Q: What is the target, and what is the starting design?

A: The target is a MafI family immunity protein from Shewanella, possibly a single domain of it, and the binder is a 72-residue minibinder.

Target sequence: MKAGFKVKNIDEQIRNLLASATCGLSDFDVKNASEFIDHNEFGVAFELICDQLYENESQISSELIADISRIAKLMQLEDNSWSFLKENVG

Starting design: MVTIEEAERLIRIILASDRPSRFMYRQLEAIEEALEAAEEEGVPIDQDRLETILAVLERMMAHKYGAAEVAQ

A model of the two together, with the target as the first chain:
Amino acid sequence: MKAGFKVKNIDEQIRNLLASATCGLSDFDVKNASEFIDHNEFGVAFELICDQLYENESQISSELIADISRIAKLMQLEDNSWSFLKENVG
Amino acid sequence: MVTIEEAERLIRIILASDRPSRFMYRQLEAIEEALEAAEEEGVPIDQDRLETILAVLERMMAHKYGAAEVAQ
Repeated sequence: MKAGFKVKNIDEQIRNLLASATCGLSDFDVKNASEFIDHNEFGVAFELICDQLYENESQISSELIADISRIAKLMQLEDNSWSFLKENVG
Repeated sequence: MVTIEEAERLIRIILASDRPSRFMYRQLEAIEEALEAAEEEGVPIDQDRLETILAVLERMMAHKYGAAEVAQ
């Protein structure tokens, strides 16, 4: 039975998202997001990444916003959890 | 290990601070809802999640205001 594989895959996907978002995050933000990931709080980690990208006024590539959108769908999150970042795309 | 009373005390401290971040507000709202559901509906509190969120929020408060010895 391979049902548990998708849960571990979301772990790797959120870690990859964090890595691609790093240039828009402080080291402190990265450490905090990593701590949430380590405790399997993937939703909270996603929210921290998005909220800190917004708070830092980070410029977000179209590739990064697409990854954020895709991961939000995998996690069944409402669009308003990340869609405010569309203002920062550029 | 974090009691409801301790969580509510930390929430009040954060809300009294100068301009909590978007993330802080988002997590405080989620924590408040979880605490209310536990008291009113008996929904169990996820202690590991609550403790992790509160620890990070406390570190964010210390980082924002430069108070290295504020941790408890």

All structures here are predictions, and every outcome comes from scoring a predicted interface, with nothing measured.

Q: How does the binder sit?

A: It presents its second and third helices to a largely helical, acidic face of the target. From helix 2, Phe23 lies against the target's Phe36, Val44, Glu47, Leu48 and Asp51. Arg22 and Arg26 form salt bridges with the target's Asp51, and Gln27 hydrogen-bonds to its Glu47.

From helix 3, Thr52, Ile53 and Val56 gather around the target's Phe36, while Arg59, Met60 and His63 meet its Phe28. The binder's Arg49 and Arg59 pair with the target's Glu41 and Glu35, respectively. Each step is compared with the parent, meaning the best design so far.

Q: What happens with the binder's Thr52 to Ala?

A: It ranks better and becomes the parent. Threonine in this helix 3 position touches the target's Phe36 and His39, whereas alanine keeps only Phe36. The binder's Met60 also gains contact with the target's Leu48. The smaller, helix-friendly residue may let the helix settle more closely.

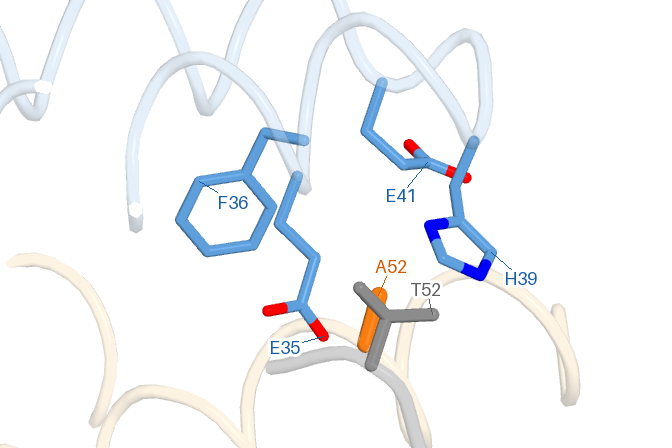
Thr52 to Ala near the target's Phe36 and His39, with the old side chain gray, the new one orange and target residues blue. In every panel, a dashed line is a polar contact in that particular model; only those that persist from model to model count as bonds in the text.

Q: And Arg59 to Trp?

A: That scores far below the parent. Arginine rests on the target's Phe28, hydrogen-bonds to Asn32 and forms a salt bridge with Glu35. With tryptophan, the complex cannot be modelled reliably. A bulky neutral ring is probably a poor substitute for a flexible chain that serves both an aromatic neighbor and a charged one.

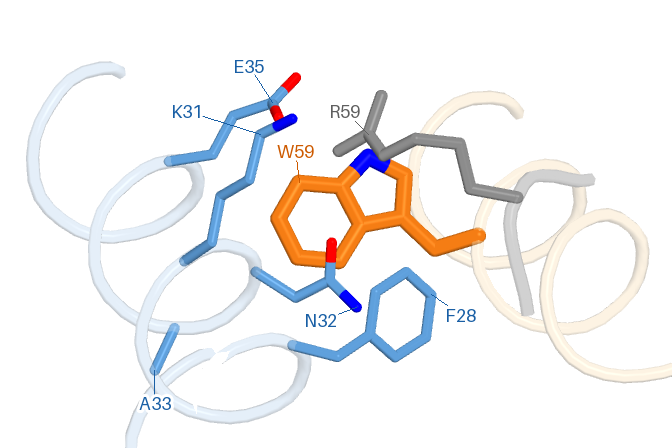
Arg59 to Trp, laid onto the parent's pose beside the target's Phe28, Asn32 and Glu35.

Q: How does Arg22 to Gln fare on helix 2?

A: It ranks far lower. Arginine lies against the target's Asp51, Tyr54 and Phe84 and pairs with the Asp51 charge, but glutamine offers only a backbone hydrogen bond to Asp51. The binder's Ser21 and the Phe23 backbone also bond to that aspartate, and Ser21 meets the target's Glu55. Meanwhile, the binder's Arg26 loses its hold on the target's Glu47, Asp51 and Ser81. The neutral bonds apparently cannot make up for the lost charge pairs.

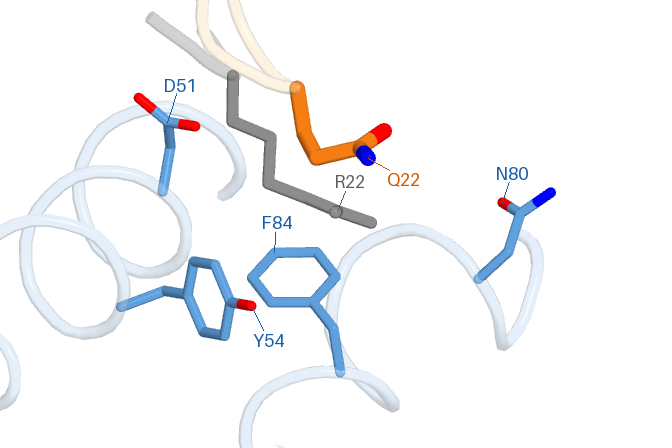
Arg22 to Gln with the target's Asp51, Tyr54 and Phe84.

Q: What about Ser21 to Lys together with Arg22 to Glu?

A: The pair is computed to be strongly unfavorable, and no dependable pose emerges. Ser21, in the loop before helix 2, only grazes the target's Gln52 and Glu55. Glutamate at 22 would put a negative charge where arginine pairs with the target's Asp51. Repulsion is plausible, though this step cannot separate the two replacements.

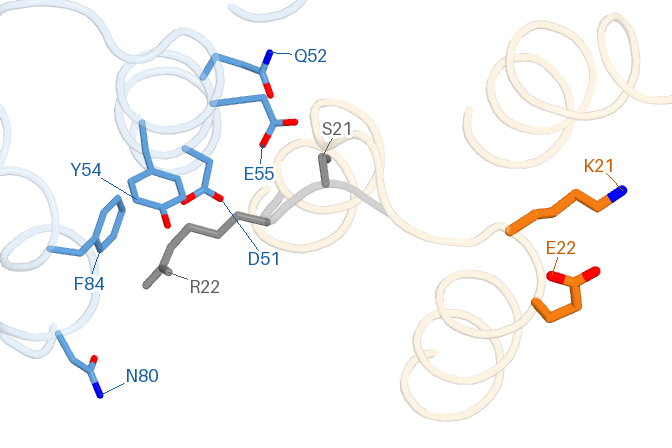
Ser21 to Lys and Arg22 to Glu, laid onto the parent's pose near the target's Asp51, Gln52, Tyr54 and Glu55.

Q: What does Phe23 to Trp do?

A: It ranks worse. Tryptophan touches the same target residues as phenylalanine, namely Phe36, Val44, Glu47, Leu48 and Asp51, but the binder's Met60 loses the target's Leu48. The larger ring may hold the neighboring helix slightly away.

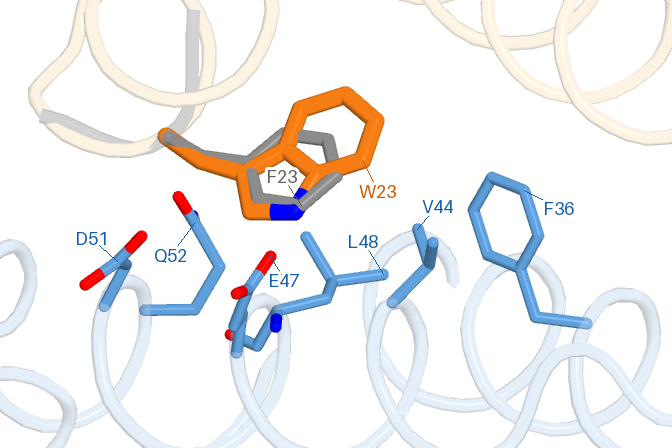
Phe23 to Trp among the target's Phe36, Val44, Glu47, Leu48 and Asp51.

Q: And Phe23 to Met?

A: By the score it is far inferior, and the prediction finds no convincing placement for the binder. Methionine is hydrophobic too, but it is slim and flexible. The patch around the target's Phe36, Val44 and Leu48 seems to need the flat, rigid shape of a ring.

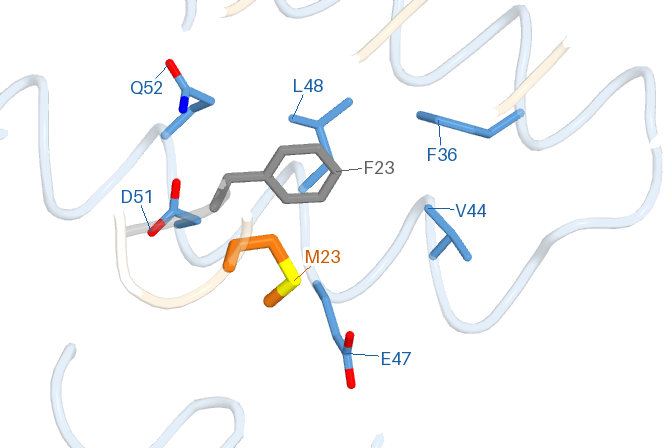
Phe23 to Met with the target's Phe36, Val44 and Leu48.

Q: Where does Ser21 to Thr land?

A: It scores above the parent and is carried forward along with Ala52. Serine hardly reaches the target's Gln52 and Glu55, while threonine rests against Glu55. Its extra methyl group probably fills a little space at the rim while keeping the hydroxyl.

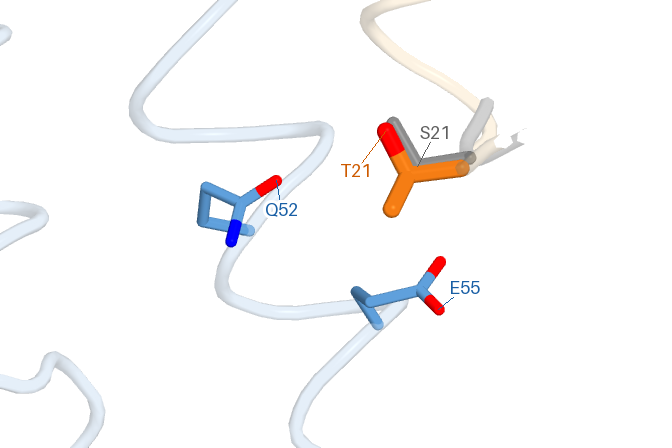
Ser21 to Thr beside the target's Gln52 and Glu55.

Q: What comes of Gln27 to Asn?

A: This replacement ranks far worse. Glutamine on helix 2 hydrogen-bonds to the target's Glu47, which asparagine only brushes. The amide is the same but the chain is one carbon shorter, so the likely problem is reach.

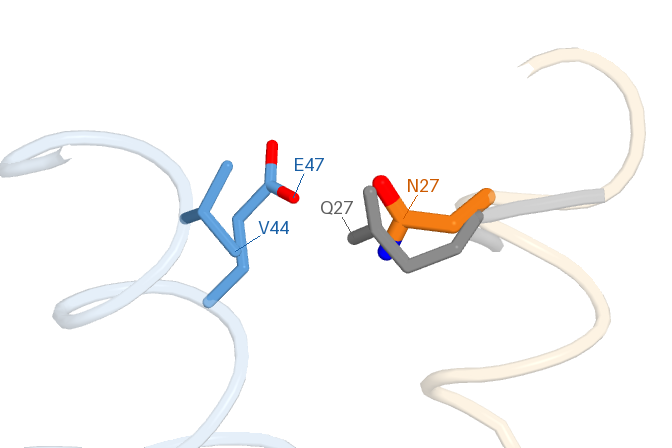
Gln27 to Asn near the target's Val44 and Glu47.

Q: How about Arg49 to Met with Arg59 to Leu?

A: Together they score far below the parent and yield no trustworthy pose. In the parent, these helix 3 arginines form salt bridges with the target's Glu41 and Glu35, and Arg59 also bonds to its Asn32. Hydrocarbon-like side chains can supply neither kind of bond. That probably matters, although the share of each replacement is unknown.

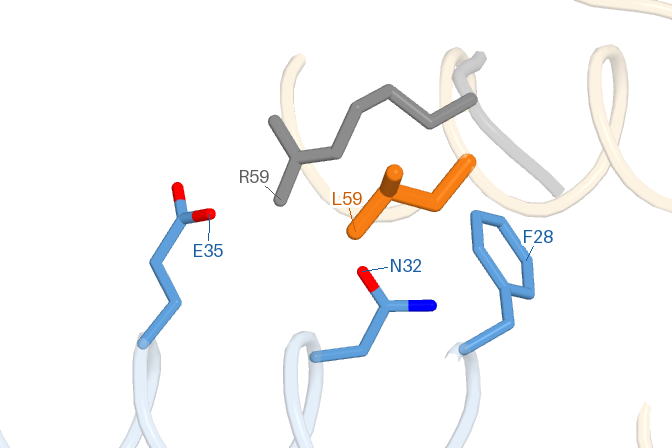
Arg59 to Leu, laid onto the parent's pose by the target's Phe28, Asn32 and Glu35.

Q: What is the result of Gln27 to Trp?

A: It ranks lower. Tryptophan keeps a hydrogen bond to the target's Glu47 and adds packing against Val44 and Glu47. Elsewhere, the binder's Ile53 and Val56 pick up the target's Phe36 and Glu35, respectively, and Arg22 bonds to the backbone of the target's Asn80. However, Arg22 gives up its salt bridge and packing with Asp51, and the binder's Thr21 leaves Glu55. The large ring appears to shift the interface at the expense of more valuable contacts.

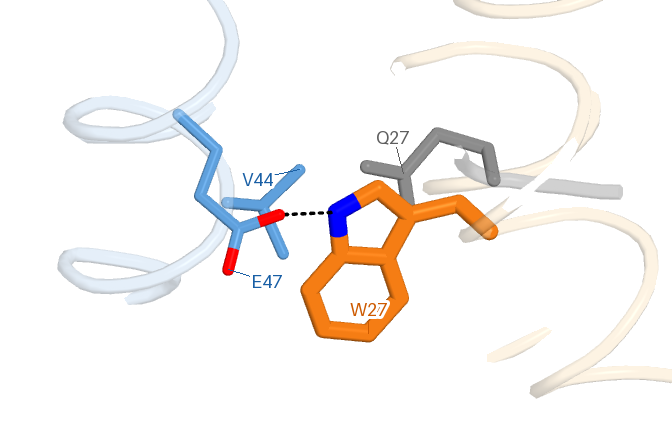
Gln27 to Trp against the target's Val44 and Glu47.

Q: And Gln27 to Met combined with Val56 to Ile?

A: The combination is far inferior by the score. Methionine touches the target's Val44 but loses the bond to Glu47, while isoleucine on helix 3 meets the target's Asn32 and Phe36 just as valine does. The binder's Arg26 also loses its links to the target's Asp51 and Ser81. The binder's Asp46 moves away from the like-charged Glu41 of the target, without rescuing the design. The missing polar bonds are a likely cause, but neither replacement is isolated.

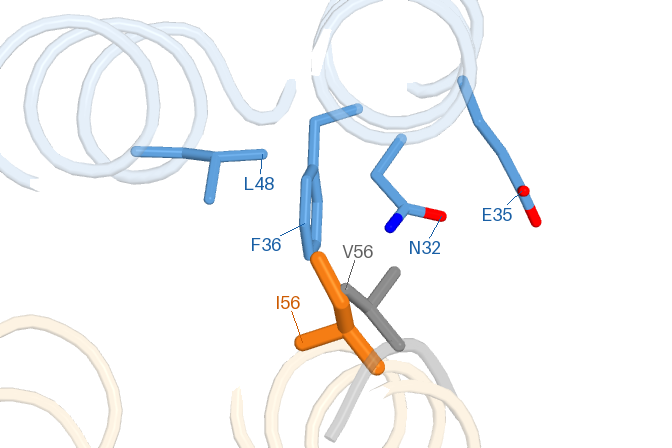
Val56 to Ile with the target's Asn32, Glu35, Phe36 and Leu48.

Q: What happens with Arg26 to Pro?

A: It is computed to be highly unfavorable. Arginine lies along the target's Glu47, pairs with Asp51 and bonds to the Ser81 backbone, whereas proline makes no lasting contact. The binder's Arg22 loses its own salt bridge, and Asp51 instead bonds to the binder's Thr21 and the backbone at 22 and 23. Besides removing a charge, proline may distort helix 2, since it lacks the backbone NH that helices use.

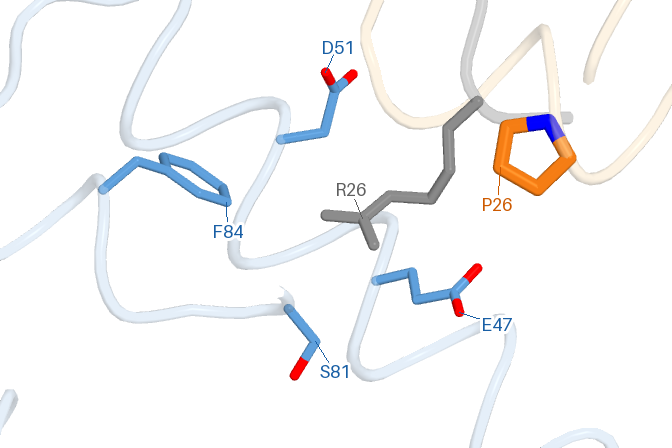
Arg26 to Pro near the target's Glu47, Asp51 and Ser81.

Q: What about Ala67 to Pro with Glu69 to Ala?

A: This design ranks higher and becomes the parent, keeping Thr21 and Ala52. Both positions lie in the binder's C-terminal tail, and neither has a persistent target contact before or after. The contacts therefore do not explain the gain, and it cannot be assigned to either replacement.

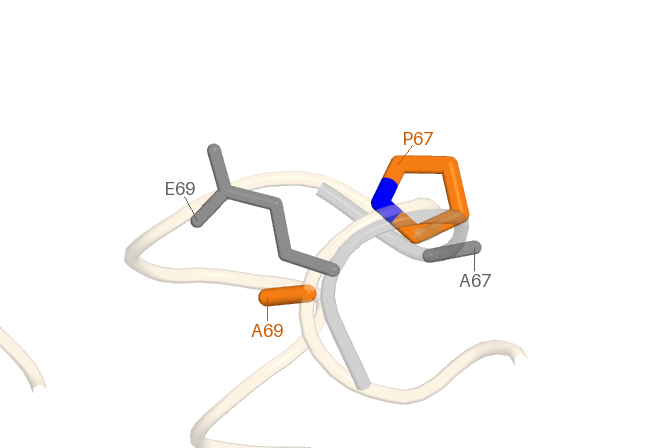
Ala67 to Pro and Glu69 to Ala, with no target residue close enough to be drawn.

Q: How does Arg22 to Glu do by itself?

A: It ranks far worse, with no reliable pose. The parent's arginine pairs with the target's Asp51 and lies against Tyr54 and Phe84, and glutamate would presumably repel that aspartate. Taken with the glutamine result, this suggests that the position needs a long, positive side chain.

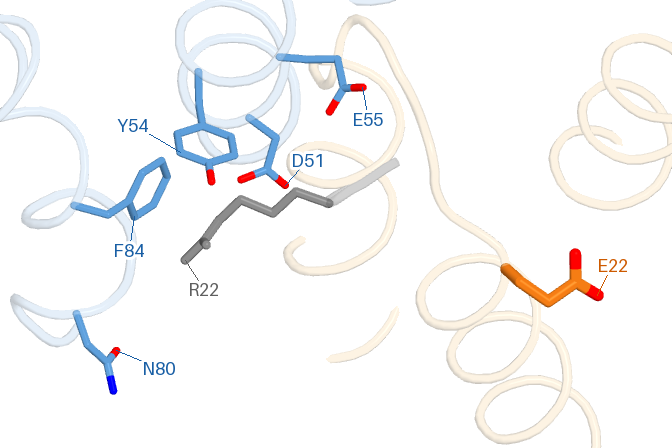
Arg22 to Glu, laid onto the parent's pose by the target's Asp51, Tyr54 and Phe84.

Q: And Gln27 to His together with His63 to Leu?

A: The pair scores far below the parent, and the binder's placement becomes uncertain. Histidine at 27 may miss the target's Glu47, which glutamine reaches. Leucine at 63 removes a ring that sits against the target's Phe28. Either or both could be responsible.

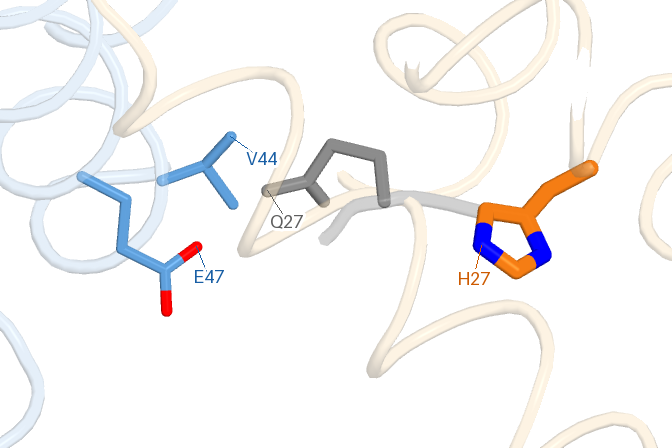
Gln27 to His, laid onto the parent's pose near the target's Val44 and Glu47.

Q: What does Phe23 to His give?

A: It ranks far lower. Histidine still touches the target's Leu48 and Asp51 and adds a hydrogen bond to Asp51, but it loses Phe36, Val44 and Glu47. A smaller, polar ring seems unable to cover this hydrophobic patch. Of the side chains tried here, phenylalanine appears to match both its shape and its chemistry most closely.

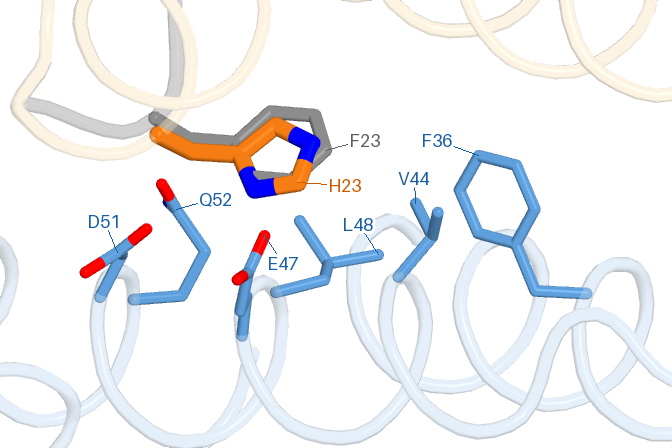
Phe23 to His among the target's Phe36, Val44, Leu48 and Asp51.

Q: How does Arg26 to Asp compare?

A: It is far inferior by the score, and no credible complex is predicted. In this parent, Arg26 forms salt bridges with both Glu47 and Asp51 of the target and bonds to its Ser81 backbone. Aspartate is short and would bring a like charge to those acids. As with proline, losing arginine's reach and charge probably contributes.

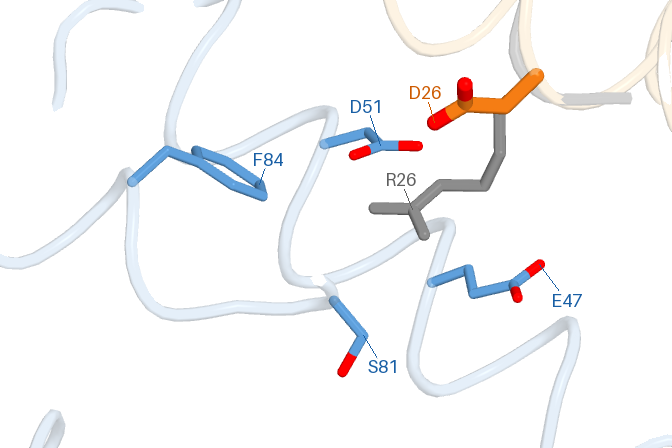
Arg26 to Asp, laid onto the parent's pose near the target's Glu47, Asp51 and Ser81.

Q: What about Ala52 to Tyr with His63 to Trp?

A: That is computed to be strongly unfavorable, leaving the pose unresolved. Both helix 3 positions grow where they already meet a target ring, Phe36 for Ala52 and Phe28 for His63. Crowding at 52 would fit the earlier preference for alanine over threonine, but the effect of the tryptophan cannot be separated from it.

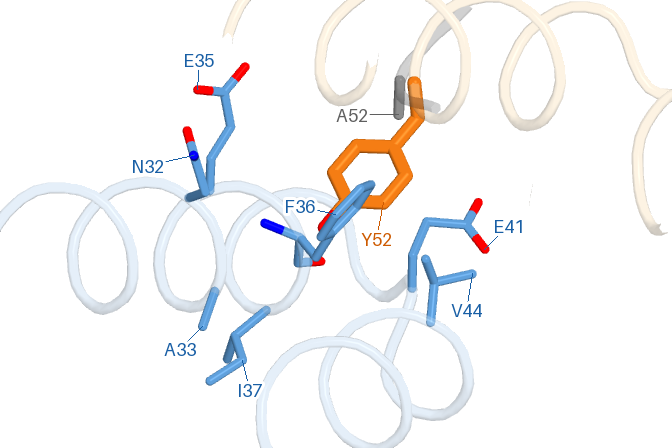
Ala52 to Tyr, laid onto the parent's pose near the target's Glu35, Phe36 and Ile37.

Q: Which design comes out best overall?

A: It is the one carrying Ser21 to Thr, Thr52 to Ala, Ala67 to Pro and Glu69 to Ala. It ranks far better than the start and its interface is predicted with confidence, though whether it really binds is unknown.

Final design: MVTIEEAERLIRIILASDRPTRFMYRQLEAIEEALEAAEEEGVPIDQDRLEAILAVLERMMAHKYGPAAVAQ

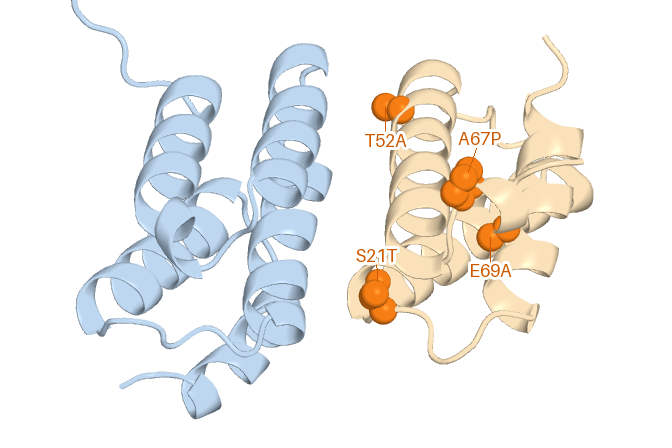
The final complex, with the target pale blue, the binder pale orange and the side chains that differ from the start as orange spheres.

Q: So what does this target want from a binder?

A: The predictions favor a hydrophobic center bordered by positive charge. Phenylalanine at binder position 23 suits the target's Phe36, Val44 and Leu48. Arginines at 22 and 26 serve the acidic patch of Asp51 and Glu47, and glutamine at 27 has the reach for Glu47 without excess bulk. On helix 3, the predictions favor a small residue at 52 and keeping Arg59 by the target's Phe28, Asn32 and Glu35. Threonine at 21 helps at the rim. Arg49, Val56 and His63 also make contact, but they change only in pairs, so their individual importance is less certain.

The predictions argue against neutralizing or reversing the interface arginines, putting proline at 26, shortening the side chain at 27, or introducing tryptophan at 23, 27 or 59. Added contacts tend not to pay when the salt bridges to the target's Asp51 are lost.